Scientist: The target is acyl carrier protein from Owenweeksia hongkongensis: MSPAEVSEELLKFIQENLVDASLELTSKTDLHNVAGIDSMAMVEIILFIERKFGVSFSDDELNPKIFISVEVLSEAVLTHD

The starting nanobody, numbered sequentially along its chain, is: QVKLEESGGGLVQAGGSLRLSCAASGRTISSNNVGWFRQTPGKERELVAAISSDGSVTHYADSVKGRFTISRDNAKSTVYLQMNSLKPEDTAVYYCAADSGDPYGLYWGPGTQVTVSS

The predicted pose of the binder on its target:
């Protein structure tokens, strides 16, 4: 799975399902403070990642650090074993 | 505005079991992903478990893996959290939540208290 593929899938999912259509989501958009991603939206993203990429994050990995942006989240998916 | 209703909480001794239920009043949640969260006074709510709308994907917090099982019965529009081998540290108010962005918005219910005595 390439970095571009992971980022593209995450951007598409979040843009289509979790944020207002008028928001221009990019890989660097602040997911919490700009895109308004809340606790349940984070659950939606976690379940999507597990279904699409087969990656399951531990509690320590699910701290706010990985939900900063799609760029950070994509890196976490790619480096996860 | 649609509220989720949690049920099945109570007082149980350590090592015991409880089964929590989550349903929405006046509508179904069979097309929604659902998460169970818990909160103790003075702490932030933490994710306990989550299940996809079709039940094919689940996620568990590290502290509950192997002891708790999330499941759903979409014919009854109900999501369950089976809690086995309960510990005093599982004592909390348990909340279910469903995905946001629905025209009506799905909101946290009042929660159900689980108290595990030592």
């Amino acid at each position: 799975m390439s970095p571009a593929e992971v980022s593209e899938e995450l951007l598409k999912f979040i843009q289509e399902n979790l944020v207002d259509a008028s928001l221009e989501l990019t890989s660097k958009t602040d997911l919490h403070n700009v895109a308004g991603i809340d606790s349940m939206a984070m659950v939606e993203i976690i379940l999507f990642i597990e279904r699409k990429f087969g990656v399951s994050f531990s509690d320590d990995e699910l701290n706010p650090k990985i939900f900063i942006s799609v760029e950070v989240l994509s890196e976490a998916v790619l480096t996860h074993d | 505005q649609v509220k989720l209703e949690e049920s099945g909480g109570g007082l149980v001794q350590a090592g015991g079991s409880l089964r929590l239920s989550c349903a929405a009043s006046g509508r179904t949640i069979s097309s929604n992903n659902v998460g169970w969260f818990r909160q103790t006074p003075g702490k932030e709510r933490e994710l306990v478990a989550a299940i996809s709308s079709d039940g094919s994907v689940t996620h568990y917090a590290d502290s509950v893996k192997g002891r708790f099982t999330i499941s759903r019965d979409n014919a009854k529009s109900t999501v369950y959290l089976q809690m086995n081998s309960l510990k005093p540290e599982d004592t909390a108010v348990y909340y279910c939540a469903a995905d946001s962005g629905d025209p009506y918005g799905l909101y946290w219910g009042p929660g159900t208290q689980v108290t595990v005595s030592s």

Colleague: Every structure and outcome here comes from computational prediction, with nothing measured in an experiment.

Scientist: The first step makes the binder swaps S52W and L106Y. Ser52 hydrogen-bonds to target Arg51, while Leu106 has no steady contact. What happens?

Colleague: The pair is predicted to strengthen binding and is kept. Trp52 lies against target Leu47, Phe48 and Arg51, while Tyr106 meets target Met40 and Ala41 and hydrogen-bonds to Glu44. Covering greasy surface with rings probably outweighs losing the hydrogen bonds from binder Ser52 and Ser56 to target Arg51.

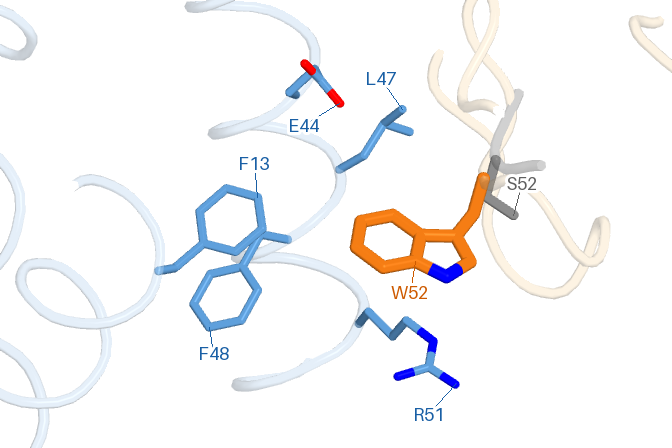
S52W, with the old side chain gray, the new one orange, and target Phe13, Leu47, Phe48 and Arg51 blue. In every panel, a dashed line is a polar contact in that particular model; the text goes by what most predictions agree on, which may be fewer bonds.

Scientist: What about W52L, V57S and Y104P? Trp52 covers that patch, Val57 touches target Glu50 and Arg51, and Tyr104 touches target Asp20.

Colleague: They are predicted to weaken binding greatly and are dropped. No reliable pose emerges, though shrinking three contacting side chains plausibly costs packing.

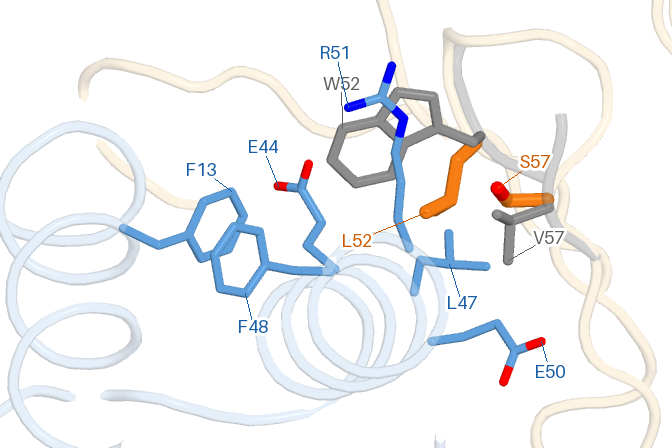
W52L and V57S overlaid on the earlier pose, near target Leu47, Phe48, Glu50 and Arg51.

Scientist: Next come A97L, D99F and G101H. Ala97 touches target Met40, Asp99 sits near target Glu44, and Gly101 has no steady partner.

Colleague: These are predicted to be helpful and join the best design so far. Phe99 rests on target Met40, Val43 and Glu44, His101 hydrogen-bonds to target Asn17 and Glu44, and Leu97 grazes Met40. Binder Tyr106 moves its hydrogen bond to target Asp38. Relieving repulsion between two acids while adding contacts is a likely explanation, though no single swap can take credit.

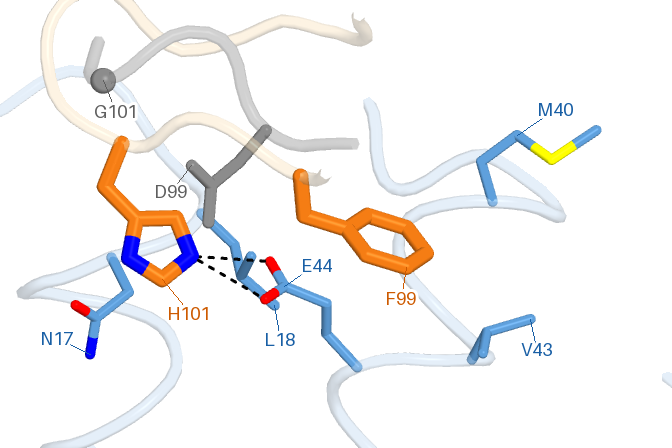
D99F and G101H with target Asn17, Met40, Val43 and Glu44.

Scientist: And D54G, T58V and Y106V? Asp54 forms a salt bridge with target Arg51, Thr58 brushes target Leu47 and Glu50, and Tyr106 contacts target Asp38 and Met40.

Colleague: The set is predicted to be very harmful and is discarded. The pose is uncertain, but glycine cannot form the salt bridge, and valine lacks tyrosine's reach and hydroxyl, so either loss could matter.

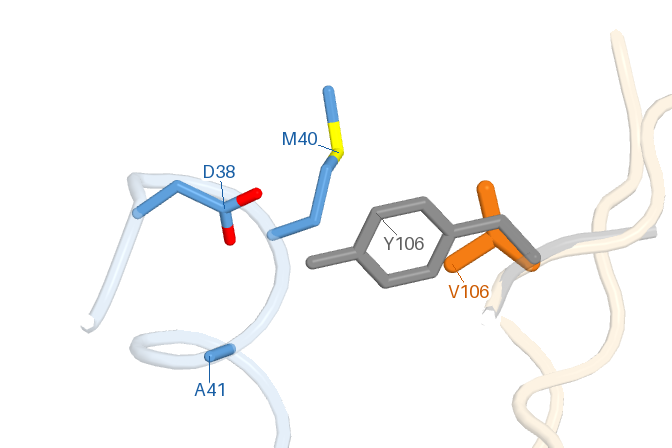
Y106V overlaid on the earlier pose, beside target Asp38, Met40 and Ala41.

Scientist: Suppose that same threonine and tyrosine change through T58S and Y106D.

Colleague: Binding is predicted to weaken sharply, so neither stays. The pose shifts, neither new residue holds a contact, and binder His101 loses its hydrogen bond to target Asn17. An aspartate may be repelled by target Asp38, and it offers Met40 little cover.

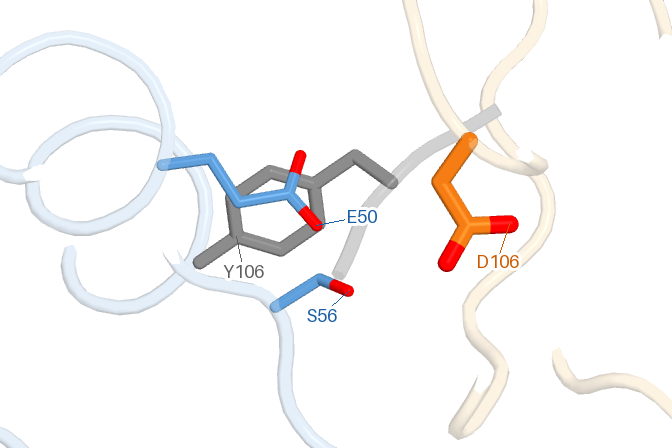
Y106D with target Glu50 and Ser56, the old binder overlaid on the new pose.

Scientist: How do N33Y and D54S fare? Asn33 hydrogen-bonds to target Glu44 and touches Leu47, while Asp54 pairs with target Arg51.

Colleague: They are predicted to be very harmful and are left behind. With no trustworthy pose, I can only suggest that tyrosine crowds the site while serine gives up the charge pair.

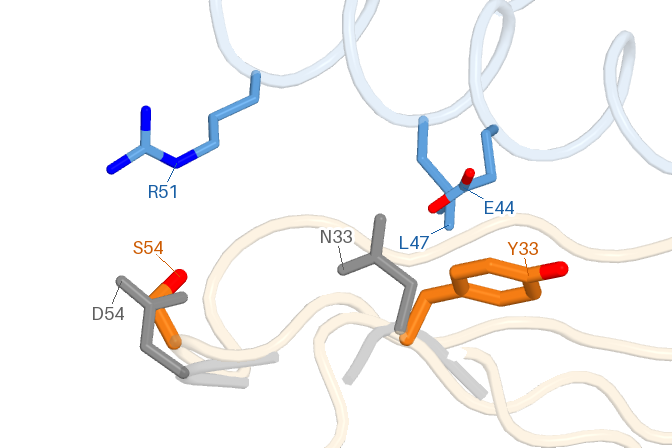
N33Y and D54S overlaid on the earlier pose, with target Glu44, Leu47 and Arg51.

Scientist: What if N33R replaces that asparagine, and T58I the lightly touching threonine?

Colleague: That is predicted to weaken binding severely and is rejected. Arginine might seem a match for target Glu44, but the binder finds no dependable placement. Perhaps position 33 has no room for a long side chain.

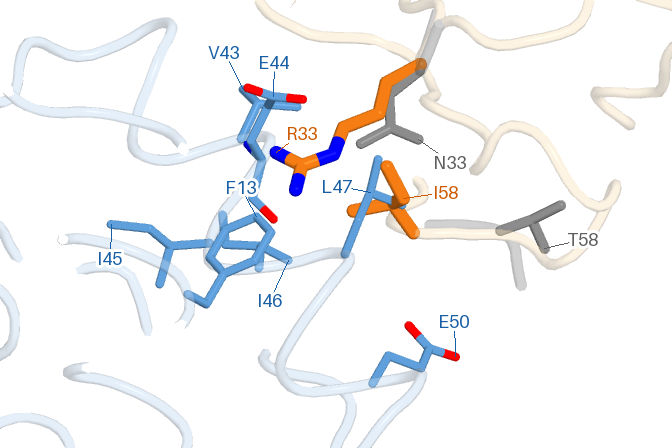
N33R and T58I overlaid on the earlier pose, near target Glu44, Leu47 and Glu50.

Scientist: Now take F99S and Y106R. Phe99 covers target Met40, Val43 and Glu44, and Tyr106 contacts target Asp38 and Met40.

Colleague: The pair is predicted to be strongly harmful, so both rings stay. Ser99 hydrogen-bonds to target Glu44, while Arg106 only skims target Leu18, Asp38, Met40 and Ala41. One polar bond apparently cannot replace the aromatic packing.

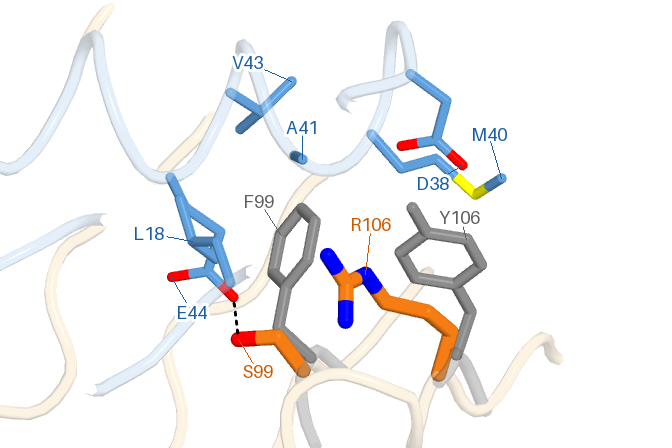
F99S and Y106R with target Asp38, Met40, Val43 and Glu44.

Scientist: What of V57T and H101G? Val57 leans on target Glu50 and Arg51, and His101 bonds to target Asn17 and Glu44.

Colleague: They are predicted to weaken binding greatly and are dropped. Thr57 keeps valine's contacts, but Gly101 holds none, making the missing histidine the likelier cause. New hydrogen bonds from binder Ser100 and Tyr106 to target Glu44 do not seem to compensate.

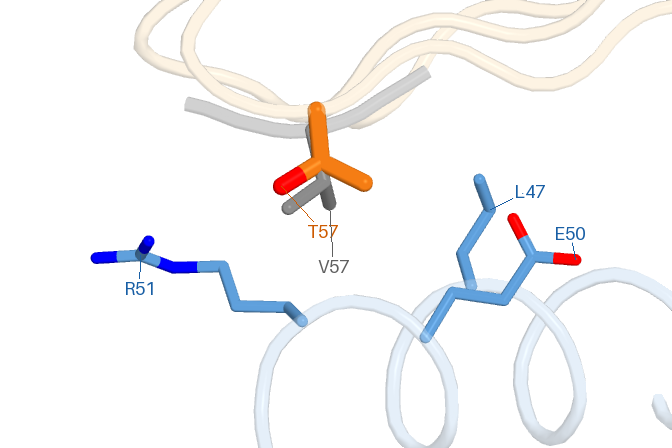
V57T with target Leu47, Glu50 and Arg51.

Scientist: And N33D with I51S? Asn33 bonds to target Glu44, and Ile51 just reaches target Leu47.

Colleague: This step is predicted to be very harmful and is set aside. Asp33 bonds to target Ser39 instead, Ser51 has no steady contact, and binder Phe99 leaves target Met40 and Val43. Repulsion from target Glu44 may displace the binder.

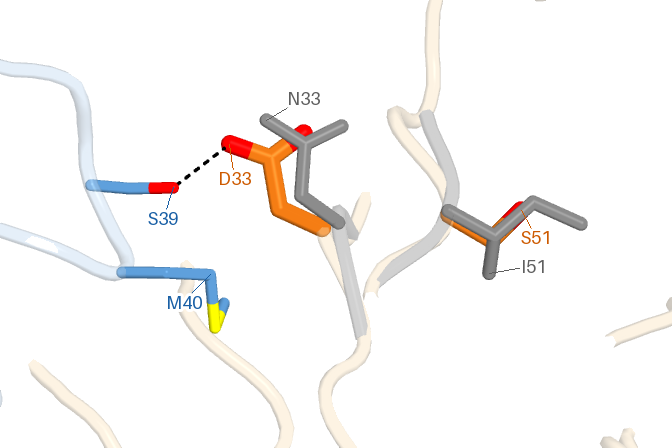
N33D and I51S with target Ser39 and Met40, the old binder overlaid on the new pose.

Scientist: N32S and S100D change two residues without steady target contacts. What follows?

Colleague: They are predicted to strengthen binding, and both carry forward. Neither gains a steady contact, so there is no direct explanation. Binder Tyr106 loses its hydrogen bond to target Asp38, while binder Tyr104 gains bonds to Asp38 and the target's Ala41 backbone. The CDR3 loop may settle differently.

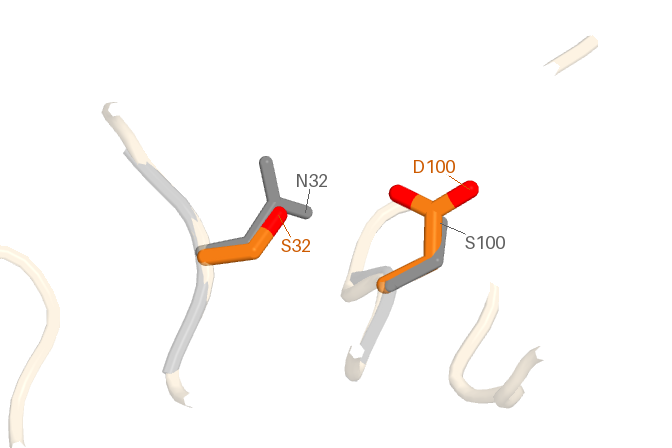
N32S and S100D, with no target residue close enough to draw.

Scientist: Then F99L and Y106F? Both existing rings touch target Met40, and Phe99 also meets Val43 and Glu44.

Colleague: Although conservative, these swaps are predicted to be highly harmful and are not kept. No credible pose shows why. Ring shape at 99 or the hydroxyl at 106 may matter.

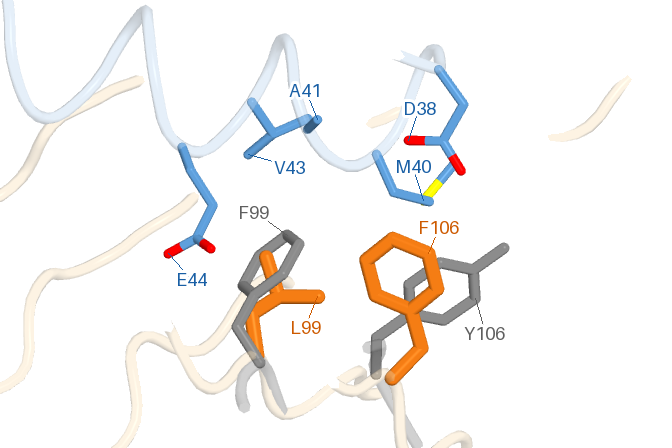
F99L and Y106F overlaid on the earlier pose, near target Asp38, Met40, Val43 and Glu44.

Scientist: How about V57S and F99R, changing the valine by target Glu50 and Arg51 and the ring by target Glu44?

Colleague: Binding is predicted to weaken markedly, so both are dropped. Ser57 bonds to the backbone of target Leu47, and Arg99 forms a salt bridge with target Glu44. However, binder His101 loses both its hydrogen bonds, suggesting that arginine competes with it.

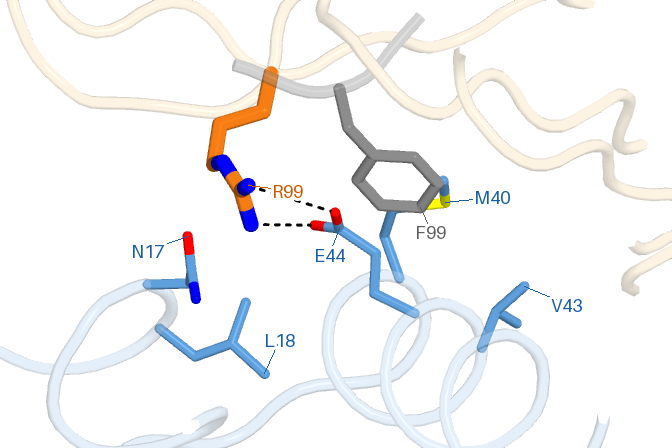
F99R with target Asn17, Met40, Val43 and Glu44.

Scientist: What if F99R comes with S56Q? Binder Ser56 only grazes target Arg51.

Colleague: That too is predicted to be very harmful and is discarded. Gln56 has no lasting contact. Arg99 engages target Glu44 and the Asn17 backbone, again apparently at the expense of binder His101.

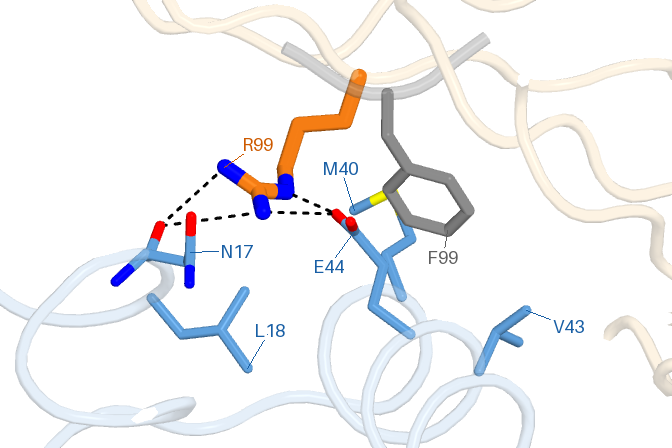
F99R beside target Asn17, Leu18 and Glu44.

Scientist: Consider D54Y and F99N, which replace the partner of target Arg51 and the ring over target Met40 and Val43.

Colleague: They are predicted to weaken binding greatly, and neither is retained. The placement is unresolved, but losing both a salt bridge and nonpolar cover is a plausible cause.

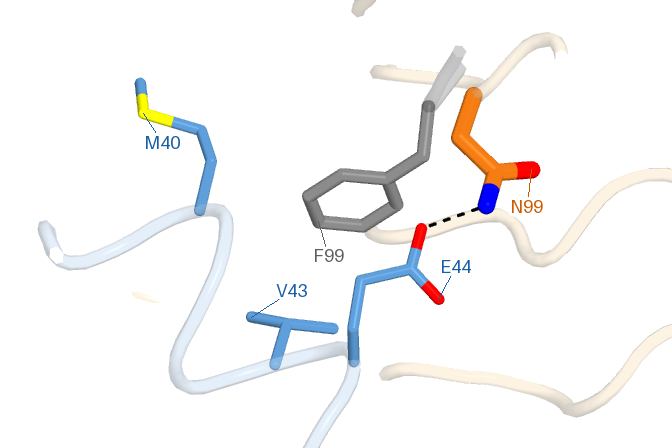
F99N overlaid on the earlier pose, with target Met40, Val43 and Glu44.

Scientist: And W52Y with T58H? Trp52 now touches target Phe13, Leu47, Phe48 and Arg51, while Thr58 brushes target Leu47 and Glu50.

Colleague: The pair is predicted to be severely harmful and is rejected. There is no convincing pose. Tyrosine may cover too little of the patch, or histidine may fit poorly.

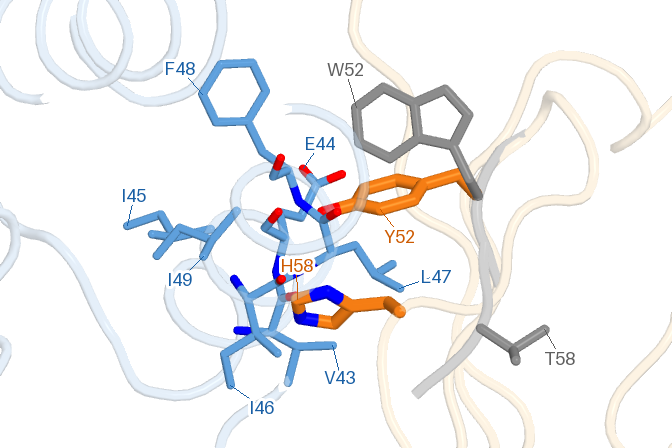
W52Y and T58H overlaid on the earlier pose, near target Ile46, Leu47 and Phe48.

Scientist: What about I51V and F99I? Ile51 skims target Leu47, and Phe99 spans target Met40, Val43 and Glu44.

Colleague: They are predicted to weaken binding substantially and are dropped. Val51 keeps the light contact, but Ile99 reaches only target Val43 and Glu44. Binder Phe37 also loses target Met40, and Trp52 loses target Phe13. Being hydrophobic is probably not enough at 99.

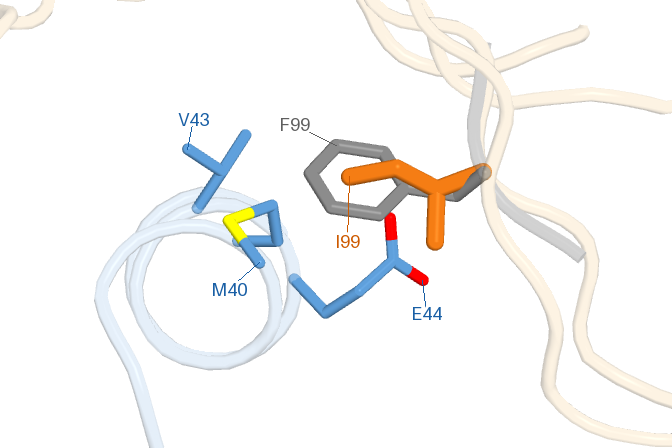
F99I with target Met40, Val43 and Glu44.

Scientist: And F99R with H101G, replacing that ring and the histidine bonded to target Asn17 and Glu44?

Colleague: This is predicted to be very harmful, leaving the best design so far unchanged. Arg99 engages target Glu44 and the Asn17 backbone, Gly101 has no steady contact, and binder Tyr104 loses its bonds to target Asp38 and Ala41. Arginine seems unable to replace the two rings.

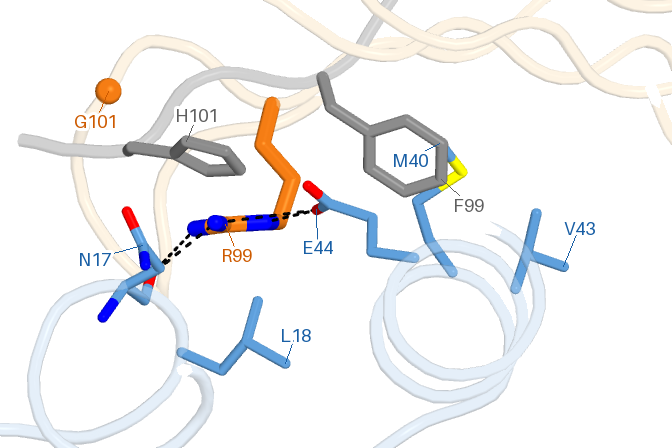
F99R and H101G with target Asn17, Met40, Val43 and Glu44.

Scientist: Which design is best overall?

Colleague: The one carrying N32S, S52W, A97L, D99F, S100D, G101H and L106Y, together predicted to strengthen binding greatly over the start: QVKLEESGGGLVQAGGSLRLSCAASGRTISSSNVGWFRQTPGKERELVAAIWSDGSVTHYADSVKGRFTISRDNAKSTVYLQMNSLKPEDTAVYYCLAFDHDPYGYYWGPGTQVTVSS

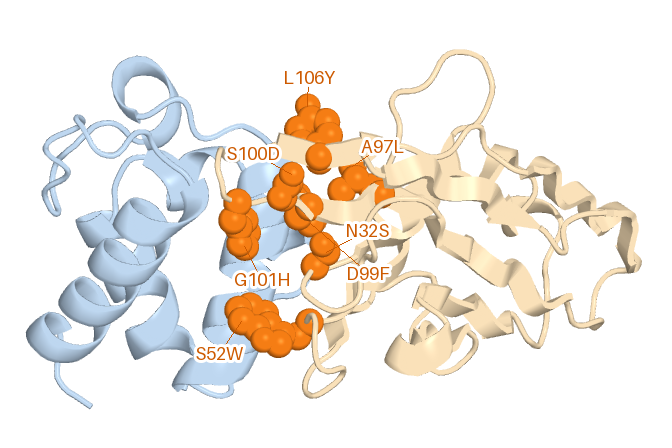
The final complex, with the target pale blue, the binder pale orange and changed side chains as orange spheres.

Scientist: So what does this target want from a binder?

Colleague: The predictions favor cover for two greasy patches. Binder Trp52 spreads over target Phe13, Leu47 and Phe48. Binder Phe99 covers target Met40 and Val43, with binder Phe37, Leu97, Tyr106 and Trp108 also surrounding that methionine.

Around those patches, they favor matched polar groups: binder Asn33 and His101 for target Glu44, His101 also for target Asn17, binder Asp54 for target Arg51, and binder Tyr104 for target Asp38.

Because the swaps come in groups, individual preferences remain inferences. Still, the predictions argue against shrinking the rings, placing acids against target Asp38 or Glu44, enlarging binder position 33, or trading Phe99 for an aliphatic or polar side chain, even one that gains a salt bridge.